# Matching an antibody Fv to a mixed surface on a cell division inhibitor

The target, a cell division inhibitor protein from Enterobacteriaceae, presents hydrophobic side chains close to arginines, a glutamate and exposed loop backbone. A binder must cover the nonpolar surface without stripping water from polar groups that it cannot pair. All structures and binding changes described here come from computation, and none has been checked by measurement.

Target sequence: MLTSQHYGTQQVIRSCVRPGMLVRHDGQTWTASANTRGKLVITSMRGSKLIRDCFVDILLDARGNALGNYEKDIKWMPTP

Starting Fv: VH: QVQLTESGPGLVAPSQSLSITCTVSGFSLTDYDVHWVRQPPGKGLEWLVVIYDDGAAYYNSALKSRLSISKDNSKSQVFLKMNSLQTDDTAMYYCARFDNDYYWGQGTTLTVSS VL: DIELTQSPATLSVTPGDSVSLSCRASQSASQALHWYQQKSHESPRLLIKYRSYLESGIPSRFSGSGSGTDFTLSINSVETEDFGMYFCQQNFVLPFTFGGGTKLEIK

Predicted complex (target, then binder):
């Protein structure tokens, strides 16, 4: 099993960041935990931060795809 | 029931300006970005611009000099303006939301003709 | 900009045939590639989002695959209501871009 590695970053708009993507912010790696109503929340073991910047840097894998575990949640839309 | 509805002038002469309105319901413009996309008759779709929840905008670079976008959050309206119209600006104009869910308006036709 | 190139431009088939439509990106669109159907004088209808997730109400004969730069929409056993235009769209990076389309027509 390969450990997660990254192969640079890609600038994307904030609304395109999906929960589970890895984000480079302030020299650190964060995980996007939520992105609803235009509010992007990133988290790490040290805490959470709200991102207001229009552009965000996401981490890439070796093929240039977004790095992270975001694909499996696309079908899960919790309802009350 | 998210809904987006475009309205515009229909027919405009060359060199004039386009002003079209997207009226939204079922969501707040303070929470979501809104995009504009156009489609010339018989041709493909072209993305034009996004206006963010906070009012910032990002424009298609090929059209940036002629486009401006604004909104009125309290009226739930987004306004697209395009200057210096030419006949090849004839198209269906759509507003849309492209986030976890994809919503398109029904479109409004613009014809640029003498 | 990520340029999306669809092929073939026109695909002529008989109902009951199975077909595949191609969308190639000039650089990685990751998994953020979506497929639309468009009939004459209608808004685009989303079929598949994020390369492979079928939208509610879309028949199971539609499926999608791929990632990065090569994406495919497949229609298993084409029905008469399937004829029309098909577009791919990426929303990985701005500007969002669309493919030029594939026309699926009756042979």
């Amino acid at each position: 099993m390969l450990t997660s590695q990254h192969y640079g970053t890609q600038q994307v708009i904030r609304s395109c960041v999906r929960p589970g993507m890895l984000v480079r912010h302030d020299g650190q790696t964060w995980t996007a935990s939520a992105n609803t109503r235009g509010k992007l929340v990133i988290t790490s073991m040290r805490g959470s931060k709200l991102i207001r910047d229009c552009f965000v840097d996401i981490l890439l894998d070796a093929r240039g795809n977004a790095l992270g575990n975001y694909e499996k949640d696309i079908k899960w839309m919790p309802t009350p | 029931q998210v809904q987006l509805t475009e309205s515009g002038p229909g027919l405009v002469a060359p060199s004039q300006s386009l002003s079209i309105t997207c009226t939204v319901s079922g969501f707040s413009l303070t929470d979501y970005d809104v995009h504009w996309v156009r489609q010339p008759p018989g041709k493909g779709l072209e993305w034009l611009v996004v206006i963010y929840d906070d009012g910032a905008a990002y424009y298609n670079s090929a059209l940036k000099s002629r486009l401006s976008i604004s909104k009125d959050n309290s009226k739930s309206q987004v306004f697209l303006k395009m200057n210096s119209l030419q006949t090849d600006d004839t198209a269906m104009y759509y507003c849309a939301r492209f986030d976890n869910d994809y919503y398109w308006g029904q479109g409004t036709t613009l014809t640029v003709s003498s | 900009d990520i340029e999306l190139t669809q092929s073939p431009a026109t695909l002529s088939v008989t109902p009951g045939d199975s077909v595949s439509l191609s969308c190639r990106a000039s650089q990685s669109a990751s998994q953020a590639l979506h497929w639309y159907q468009q009939k004459s004088h209608e808004s685009p209808r989303l079929l598949i989002k994020y390369r492979s997730y079928l939208e509610s109400g879309i028949p199971s004969r539609f499926s999608g695959s791929g990632s990065g730069t090569d994406f495919t929409l497949s229609i298993n056993s084409v029905e008469t209501e399937d004829f029309g235009m098909y577009f791919c769209q990426q929303n990985f990076v701005l500007p969002f871009t669309f493919g030029g389309g594939t026309k699926l027509e009756i042979k």

Numbering runs sequentially along each chain, without a standard antibody scheme. Binder residues are marked VH or VL, and unmarked residues belong to the target. Each step modifies the template, meaning the best design so far.

## CDR-H2 and the light-chain loops

Step 1 combines VH D53E, VL V93Q and VL F96L, which leave the predicted hold on the target far looser than the template's. In the template, VH D53 forms a salt bridge with R14, VL V93 rests against Q10, and VL F96 covers I13 and C16. The variant cannot be placed reliably, so its contacts are unknown. Glutamate keeps the charge at greater length, while the VL changes add polarity and remove a ring.

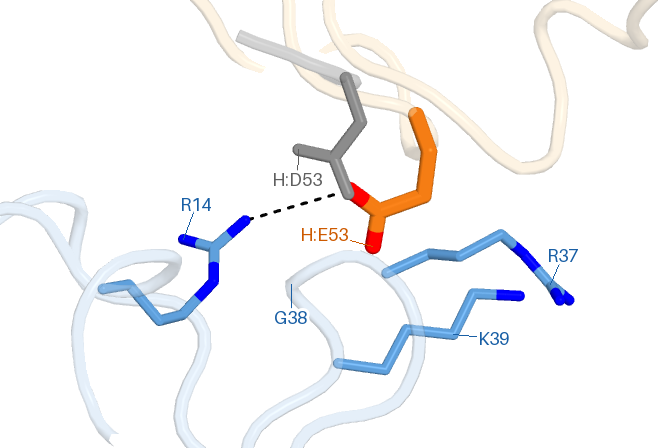
VH D53E near target R14, R37 and G38, with the old side chain gray, the new one orange and target residues blue. Throughout, dashed lines are the polar contacts of just the one model drawn; a bond that most other predictions lack is treated as absent in the text.

In step 2, the variant with VH Y52K, VH D53T and VL S30T is modelled as a far worse binder, with no dependable position on the target. VH Y52 had covered I13 and C54, and VL S30 had hydrogen-bonded to Y70 and the A66 backbone. Adding a positive charge near R14 while removing its acidic partner may be unfavorable, though the three effects cannot be separated.

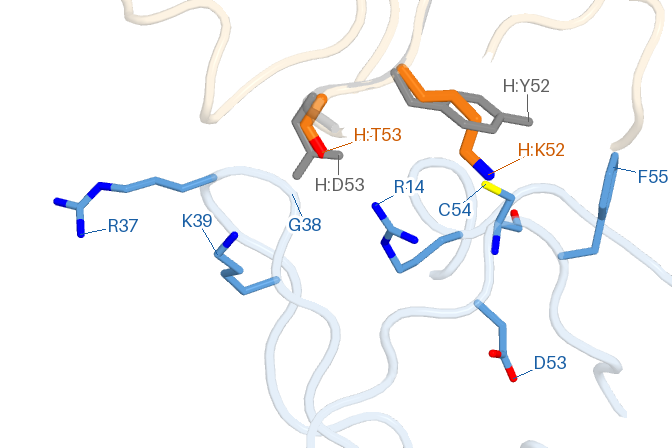
VH Y52K and VH D53T near target R14, C54 and F55, with the variant laid onto the earlier design's pose.

Step 3 pairs VH D54W with VL N91Q, and the variant is predicted to bind far less tightly. The original residues only graze C54 and C16, respectively, and no credible complex emerges for their replacements. Both are larger, so crowding is possible, but such faint contacts do not explain the loss.

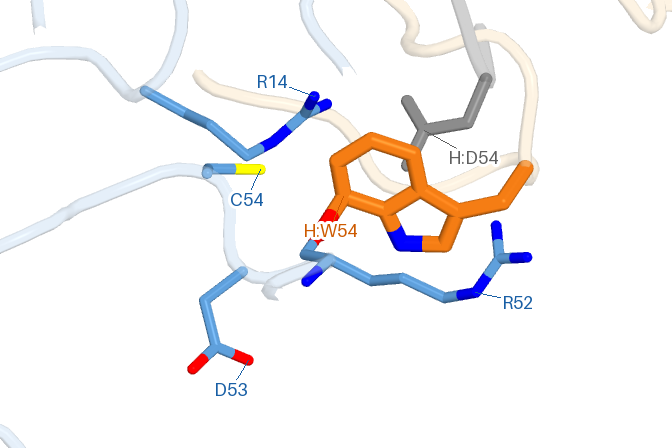
VH D54W beside target R14, R52 and C54.

## Around R14, E71 and CDR-H3

In step 4, VH D53Q with VL Y53S is expected to make the binder superior to the template. VH Q53 replaces the salt bridge to R14 with a hydrogen bond. VL Y53 had lain against E71 and I74 and hydrogen-bonded to the E71 backbone, whereas serine makes no lasting contact. The contacts do not explain the gain, but they suggest that neither the salt bridge nor this ring is essential. Both substitutions enter the template.

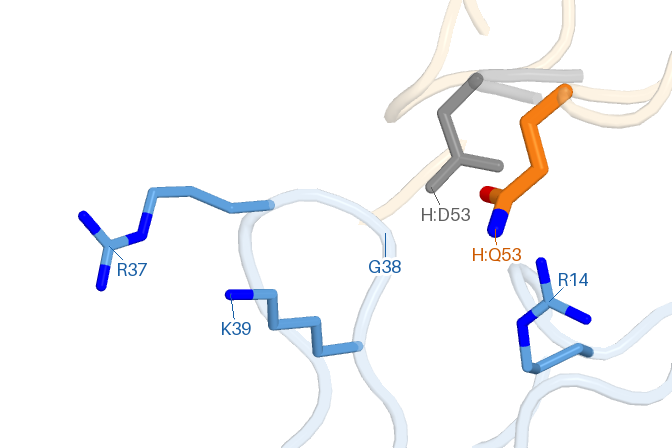
VH D53Q with target R14, R37, G38 and K39.

Step 5, VL Q31I with VL F92Y, greatly loosens the computed hold. In the current template, VL Q31 lies against Y70 and K72, and VL F92 against Q10 and I58. The variant's placement is uncertain. Isoleucine removes an amide from polar surroundings and tyrosine brings a hydroxyl toward a partly nonpolar patch, so either could be mismatched.

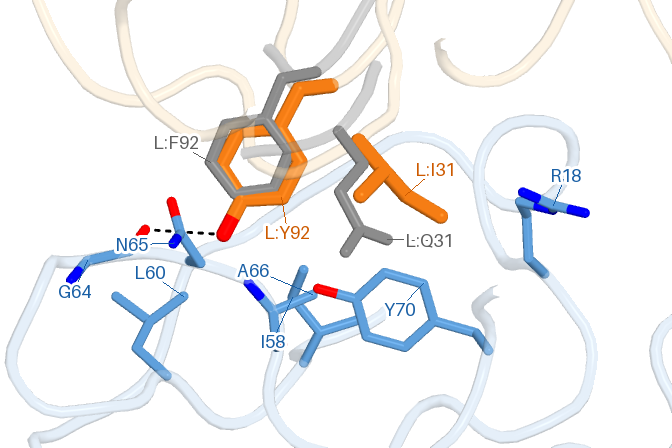
VL F92Y and VL Q31I near target I58, G64, A66 and Y70.

In step 6, the variant with VH N100S and VL S53H looks, by prediction, like a better binder than the template. VH N100 had hydrogen-bonded to the N35 backbone, while serine finds no regular partner. VL H53 brushes R18 and D73 where serine made no stable contact, and VL Q31 gains contact with R18. A closer fit around R18 may contribute, although neither substitution is tested alone. Both are carried forward.

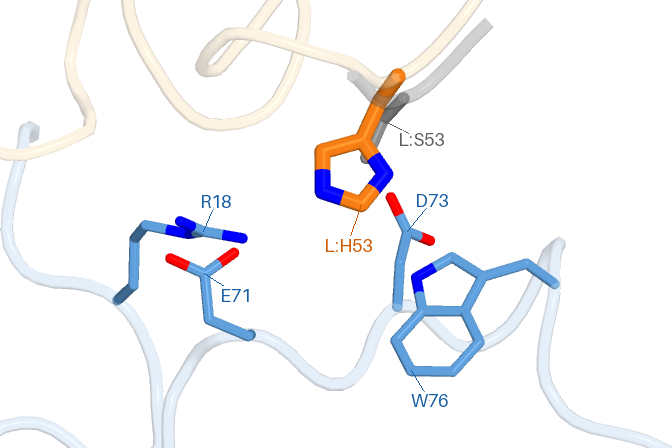
VL S53H near target R18, E71, D73 and W76.

## From the I13 patch to the G64 loop

Step 7 introduces VH Y52V, VL S28A and VL V93I, and the variant is predicted to bind more tightly. VH V52 keeps the tyrosine's contacts with I13 and C54 but gives up F55. VL A28 sits against G64 and N65 without serine's hydrogen bonds, and VL I93 meets Q10 as valine did.

Elsewhere, VH D54 settles against C54, and VL S30 exchanges its packing against N65 for backbone hydrogen bonds with R18 and N65. VH D31 and VH Q53 lose their hydrogen bonds to G38. The smaller side chains may let neighboring residues seat better, but the credit belongs to the set, and all three join the template.

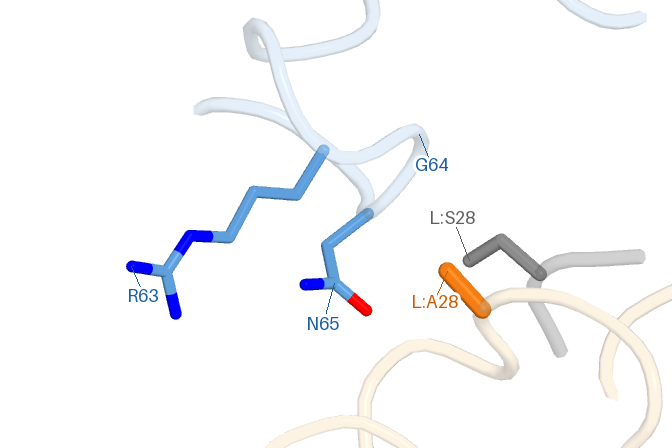
VL S28A beside target R63, G64 and N65.

In step 8, VH D99P, VH S100R and VH Y103F leave predicted binding on par with the template. VH P99 lies against S15 and C16, where aspartate only skimmed S15. VH R100 keeps the W76 contact that serine makes in this template and adds a hydrogen bond to the N35 backbone. Neither residue at VH 103 engages the target steadily. VH D54 also gains a salt bridge with R14, and VH D31 and VH Q53 re-engage G38. The added contacts bring no evident benefit, perhaps because desolvation offsets them, and the template stays.

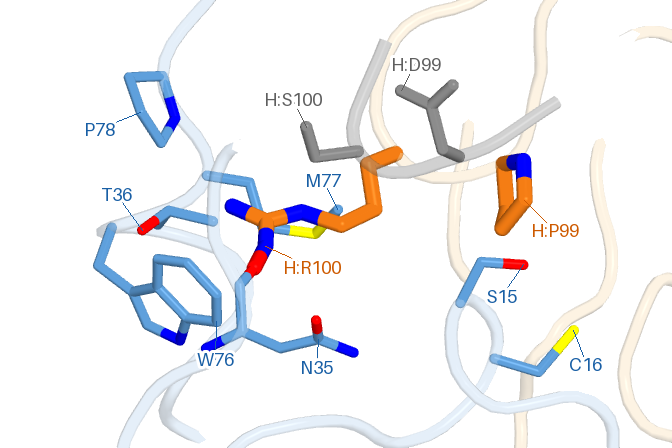
VH S100R and VH D99P near target S15, C16, N35 and W76.

## CDR-L3 and its neighbors

Step 9 combines VL A28E, VL F92Y and VL I93Q, leaving the modelled hold far looser and the binding geometry unresolved. In the template, VL A28 adjoins G64 and N65, VL F92 covers I58 and A66, and VL I93 meets Q10. Each replacement adds polar atoms, which may shed water without finding adequate partners.

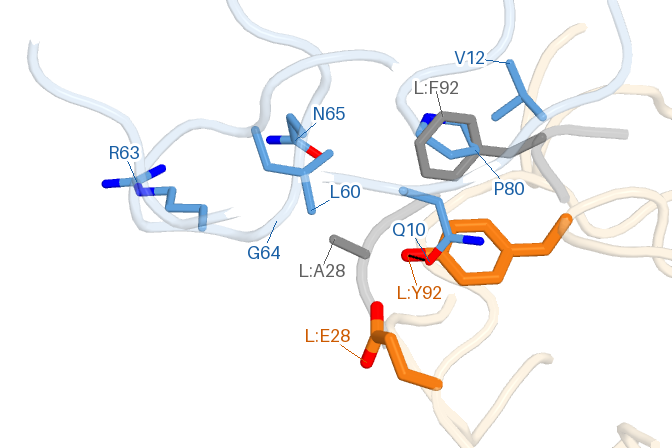
VL F92Y and VL A28E near target Q10, L60, G64 and N65.

In step 10, the variant with VH V52G, VL F92Y and VL I93Q is computed to be a far worse binder, with no trustworthy pose. Glycine removes the side chain that covered I13 and C54 and makes the loop more flexible. Its cost is unclear, because the VL pair, which alters the residues facing I58 and Q10, also appears in step 9.

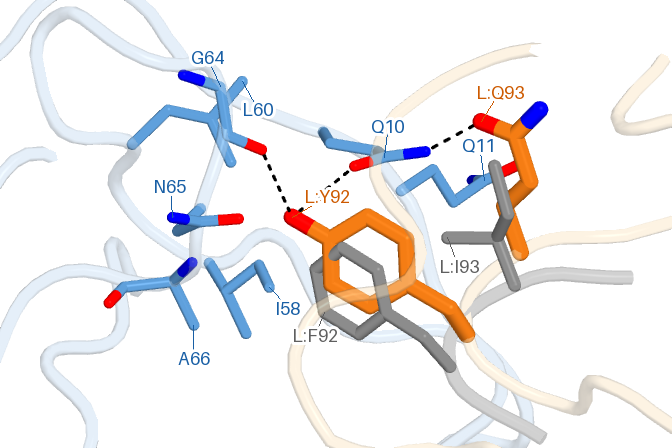
VL F92Y and VL I93Q near target Q10, I58, G64 and A66.

With VH Y58N and VL L94F, the step 11 variant is expected to bind far less tightly. VH Y58 had lain against F55 and VL L94 against I13, and the new complex is too uncertain to read. Asparagine cannot offer F55 an aromatic face, and phenylalanine may be too bulky for the leucine's place.

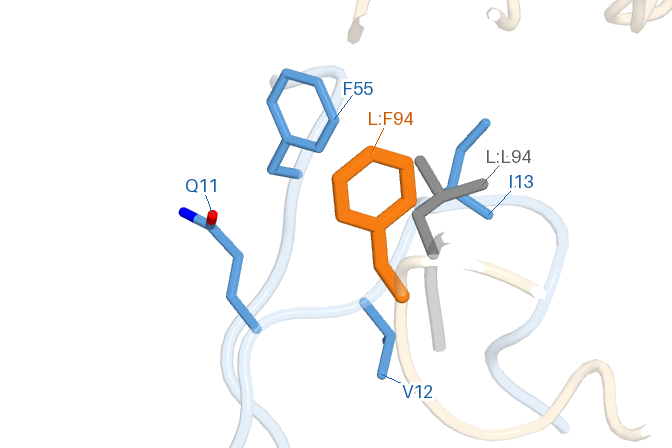
VL L94F beside target V12, I13 and F55.

In step 12, VL Q31L with VL F92Y makes the binder inferior to the template in predicted affinity. Leucine still touches E71 but loses glutamine's hydrogen bond to it. VL Y92 keeps I58, loses A66 and hydrogen-bonds to the G64 backbone. That new bond apparently does not repay the losses, which may include leaving a carboxylate beside a nonpolar side chain.

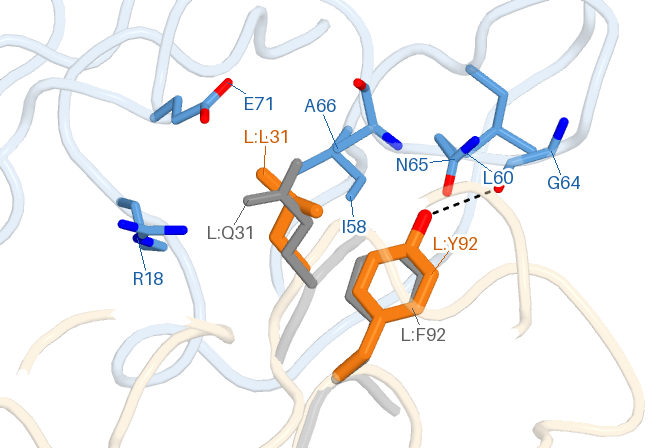
VL F92Y and VL Q31L near target I58, G64, A66 and E71.

## The surface between Q10, R18 and A66

Step 13 brings together VH D101Y, VL S30W and VL A32N, and the predicted hold becomes far looser, with no well-defined complex. VH D101 had no persistent contact, and VL A32 only grazed R18. VL S30, however, had hydrogen-bonded with R18, N65 and A66 and rested against Y70. Tryptophan plausibly cannot fit such close quarters, though all three residues grow.

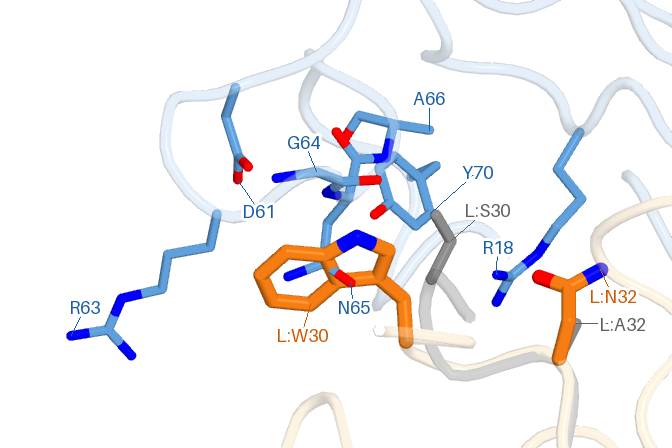
VL S30W and VL A32N near target R18, N65, A66 and Y70, with the variant laid onto the earlier design's pose.

In step 14, the variant with VL F92R and VL F96Y is modelled as a far worse binder and cannot be positioned with any assurance. The two phenylalanines had covered I58 and A66, and C16, respectively. A charge and a hydroxyl probably suit these nonpolar partners poorly.

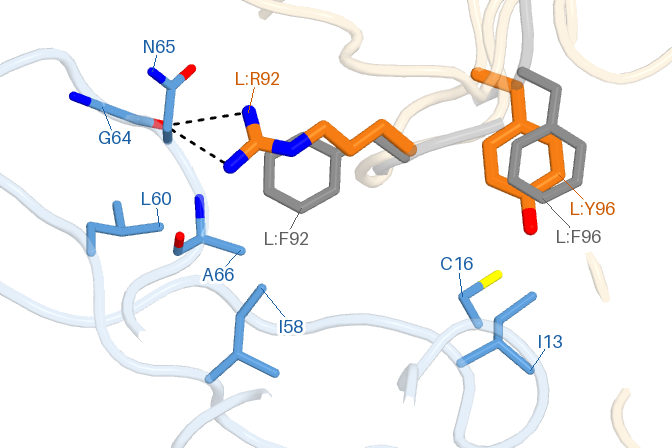
VL F92R and VL F96Y near target I13, C16, I58 and A66.

The step 15 variant, with VL A28E, VL Y50F and VL F92K, is predicted to bind far less tightly, and its orientation is undetermined. Charges replace the nonpolar groups facing G64, N65, I58 and A66, while the ring against R18 loses its hydroxyl. Burying those charges is a possible cost.

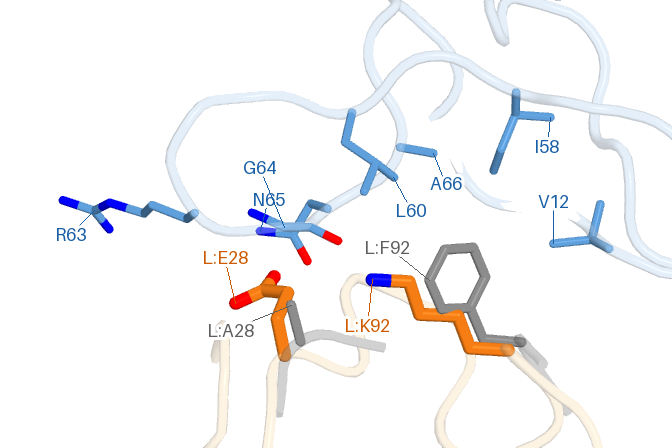
VL F92K and VL A28E near target I58, G64, N65 and A66, with the variant laid onto the earlier design's pose.

In step 16, VL F92Y with VL I93Q is expected to make the binder far inferior to the template. VL Y92 touches Q10 and I58 and hydrogen-bonds to the backbone of G64 and A66, but VL Q93 scarcely reaches Q10, against which isoleucine had rested. VL S30 loses Y70, while VL F96 gains I13 and VH D31 regains G38. This pair alone suffices for a large predicted loss despite the added hydrogen bonds, suggesting that nonpolar fit matters more here.

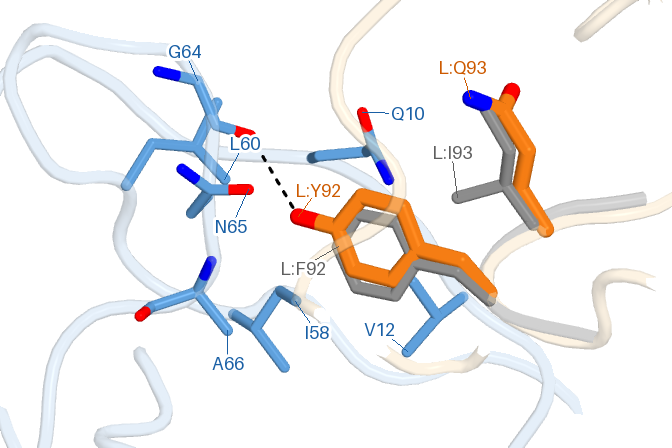
VL F92Y and VL I93Q among target Q10, I58, G64 and A66.

Step 17, with VH Y32D, VL A32N and VL F92V, leaves the computed hold far looser. VH D32 only skims R37, which tyrosine had covered, despite its complementary charge. VL V92 loses I58 and A66 and merely brushes Q10, V12 and C16. VL N32 adds faint contacts with C16 and M21 to the one with R18. VL H53 gains contact with D73, but VL S30 loses Y70 and its backbone bond with R18. Light touches seem a poor exchange for two well-seated rings.

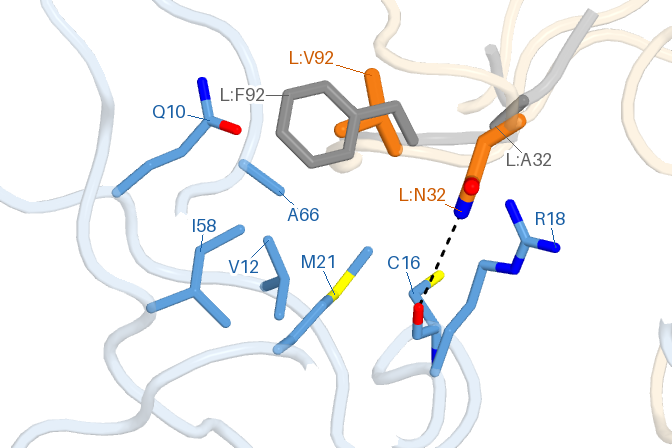
VL F92V and VL A32N near target V12, C16, R18 and I58.

## The assembled interface

The best design overall comes from step 7 and is predicted to bind far better than the starting Fv, with a confidently modelled interface. It carries VH Y52V, VH D53Q, VH N100S, VL S28A, VL Y53H and VL V93I.

Final Fv: VH: QVQLTESGPGLVAPSQSLSITCTVSGFSLTDYDVHWVRQPPGKGLEWLVVIVQDGAAYYNSALKSRLSISKDNSKSQVFLKMNSLQTDDTAMYYCARFDSDYYWGQGTTLTVSS VL: DIELTQSPATLSVTPGDSVSLSCRASQAASQALHWYQQKSHESPRLLIKYRSHLESGIPSRFSGSGSGTDFTLSINSVETEDFGMYFCQQNFILPFTFGGGTKLEIK

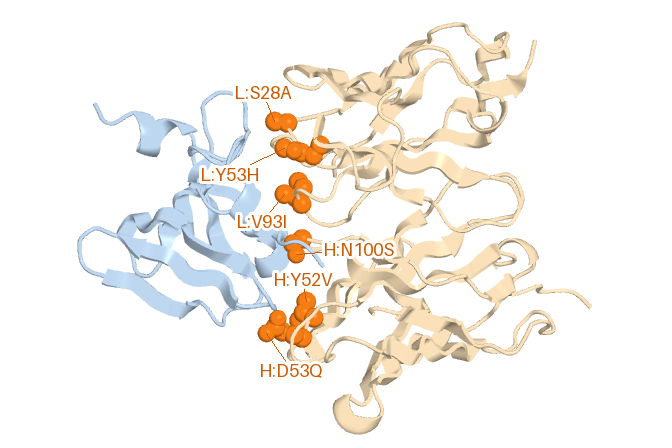
The whole final complex, with the target pale blue, the binder pale orange and side chains that differ from the start as orange spheres.

## What the target asks of a binder

Since substitutions come in groups, preferences at single positions remain inferences. The predictions favor nonpolar cover for the hydrophobic surface: VH V50, VH V52 and VL L94 against I13, VH Y58 against F55, VL F96 against C16, and VL F92 against I58 and A66. They also favor an aliphatic residue at VL 93, beside Q10.

Around that surface, the favored design uses compact or polar residues: VL A28 and VL S30 along the loop from G64 to A66, VL Q31 for E71, VH D33 for S15 and VH S100 beside W76. The arginines accept neutral partners, with VH Q53 at R14, VH Y32 at R37 and VL Y50 at R18.

The predictions disfavor every tested combination that replaces VL F92 or VL F96, puts glutamine at VL 93 or glutamate at VL 28, enlarges VL S30, or makes VL 31 hydrophobic. They give no reason to trade a close nonpolar fit for extra hydrogen bonds or charges.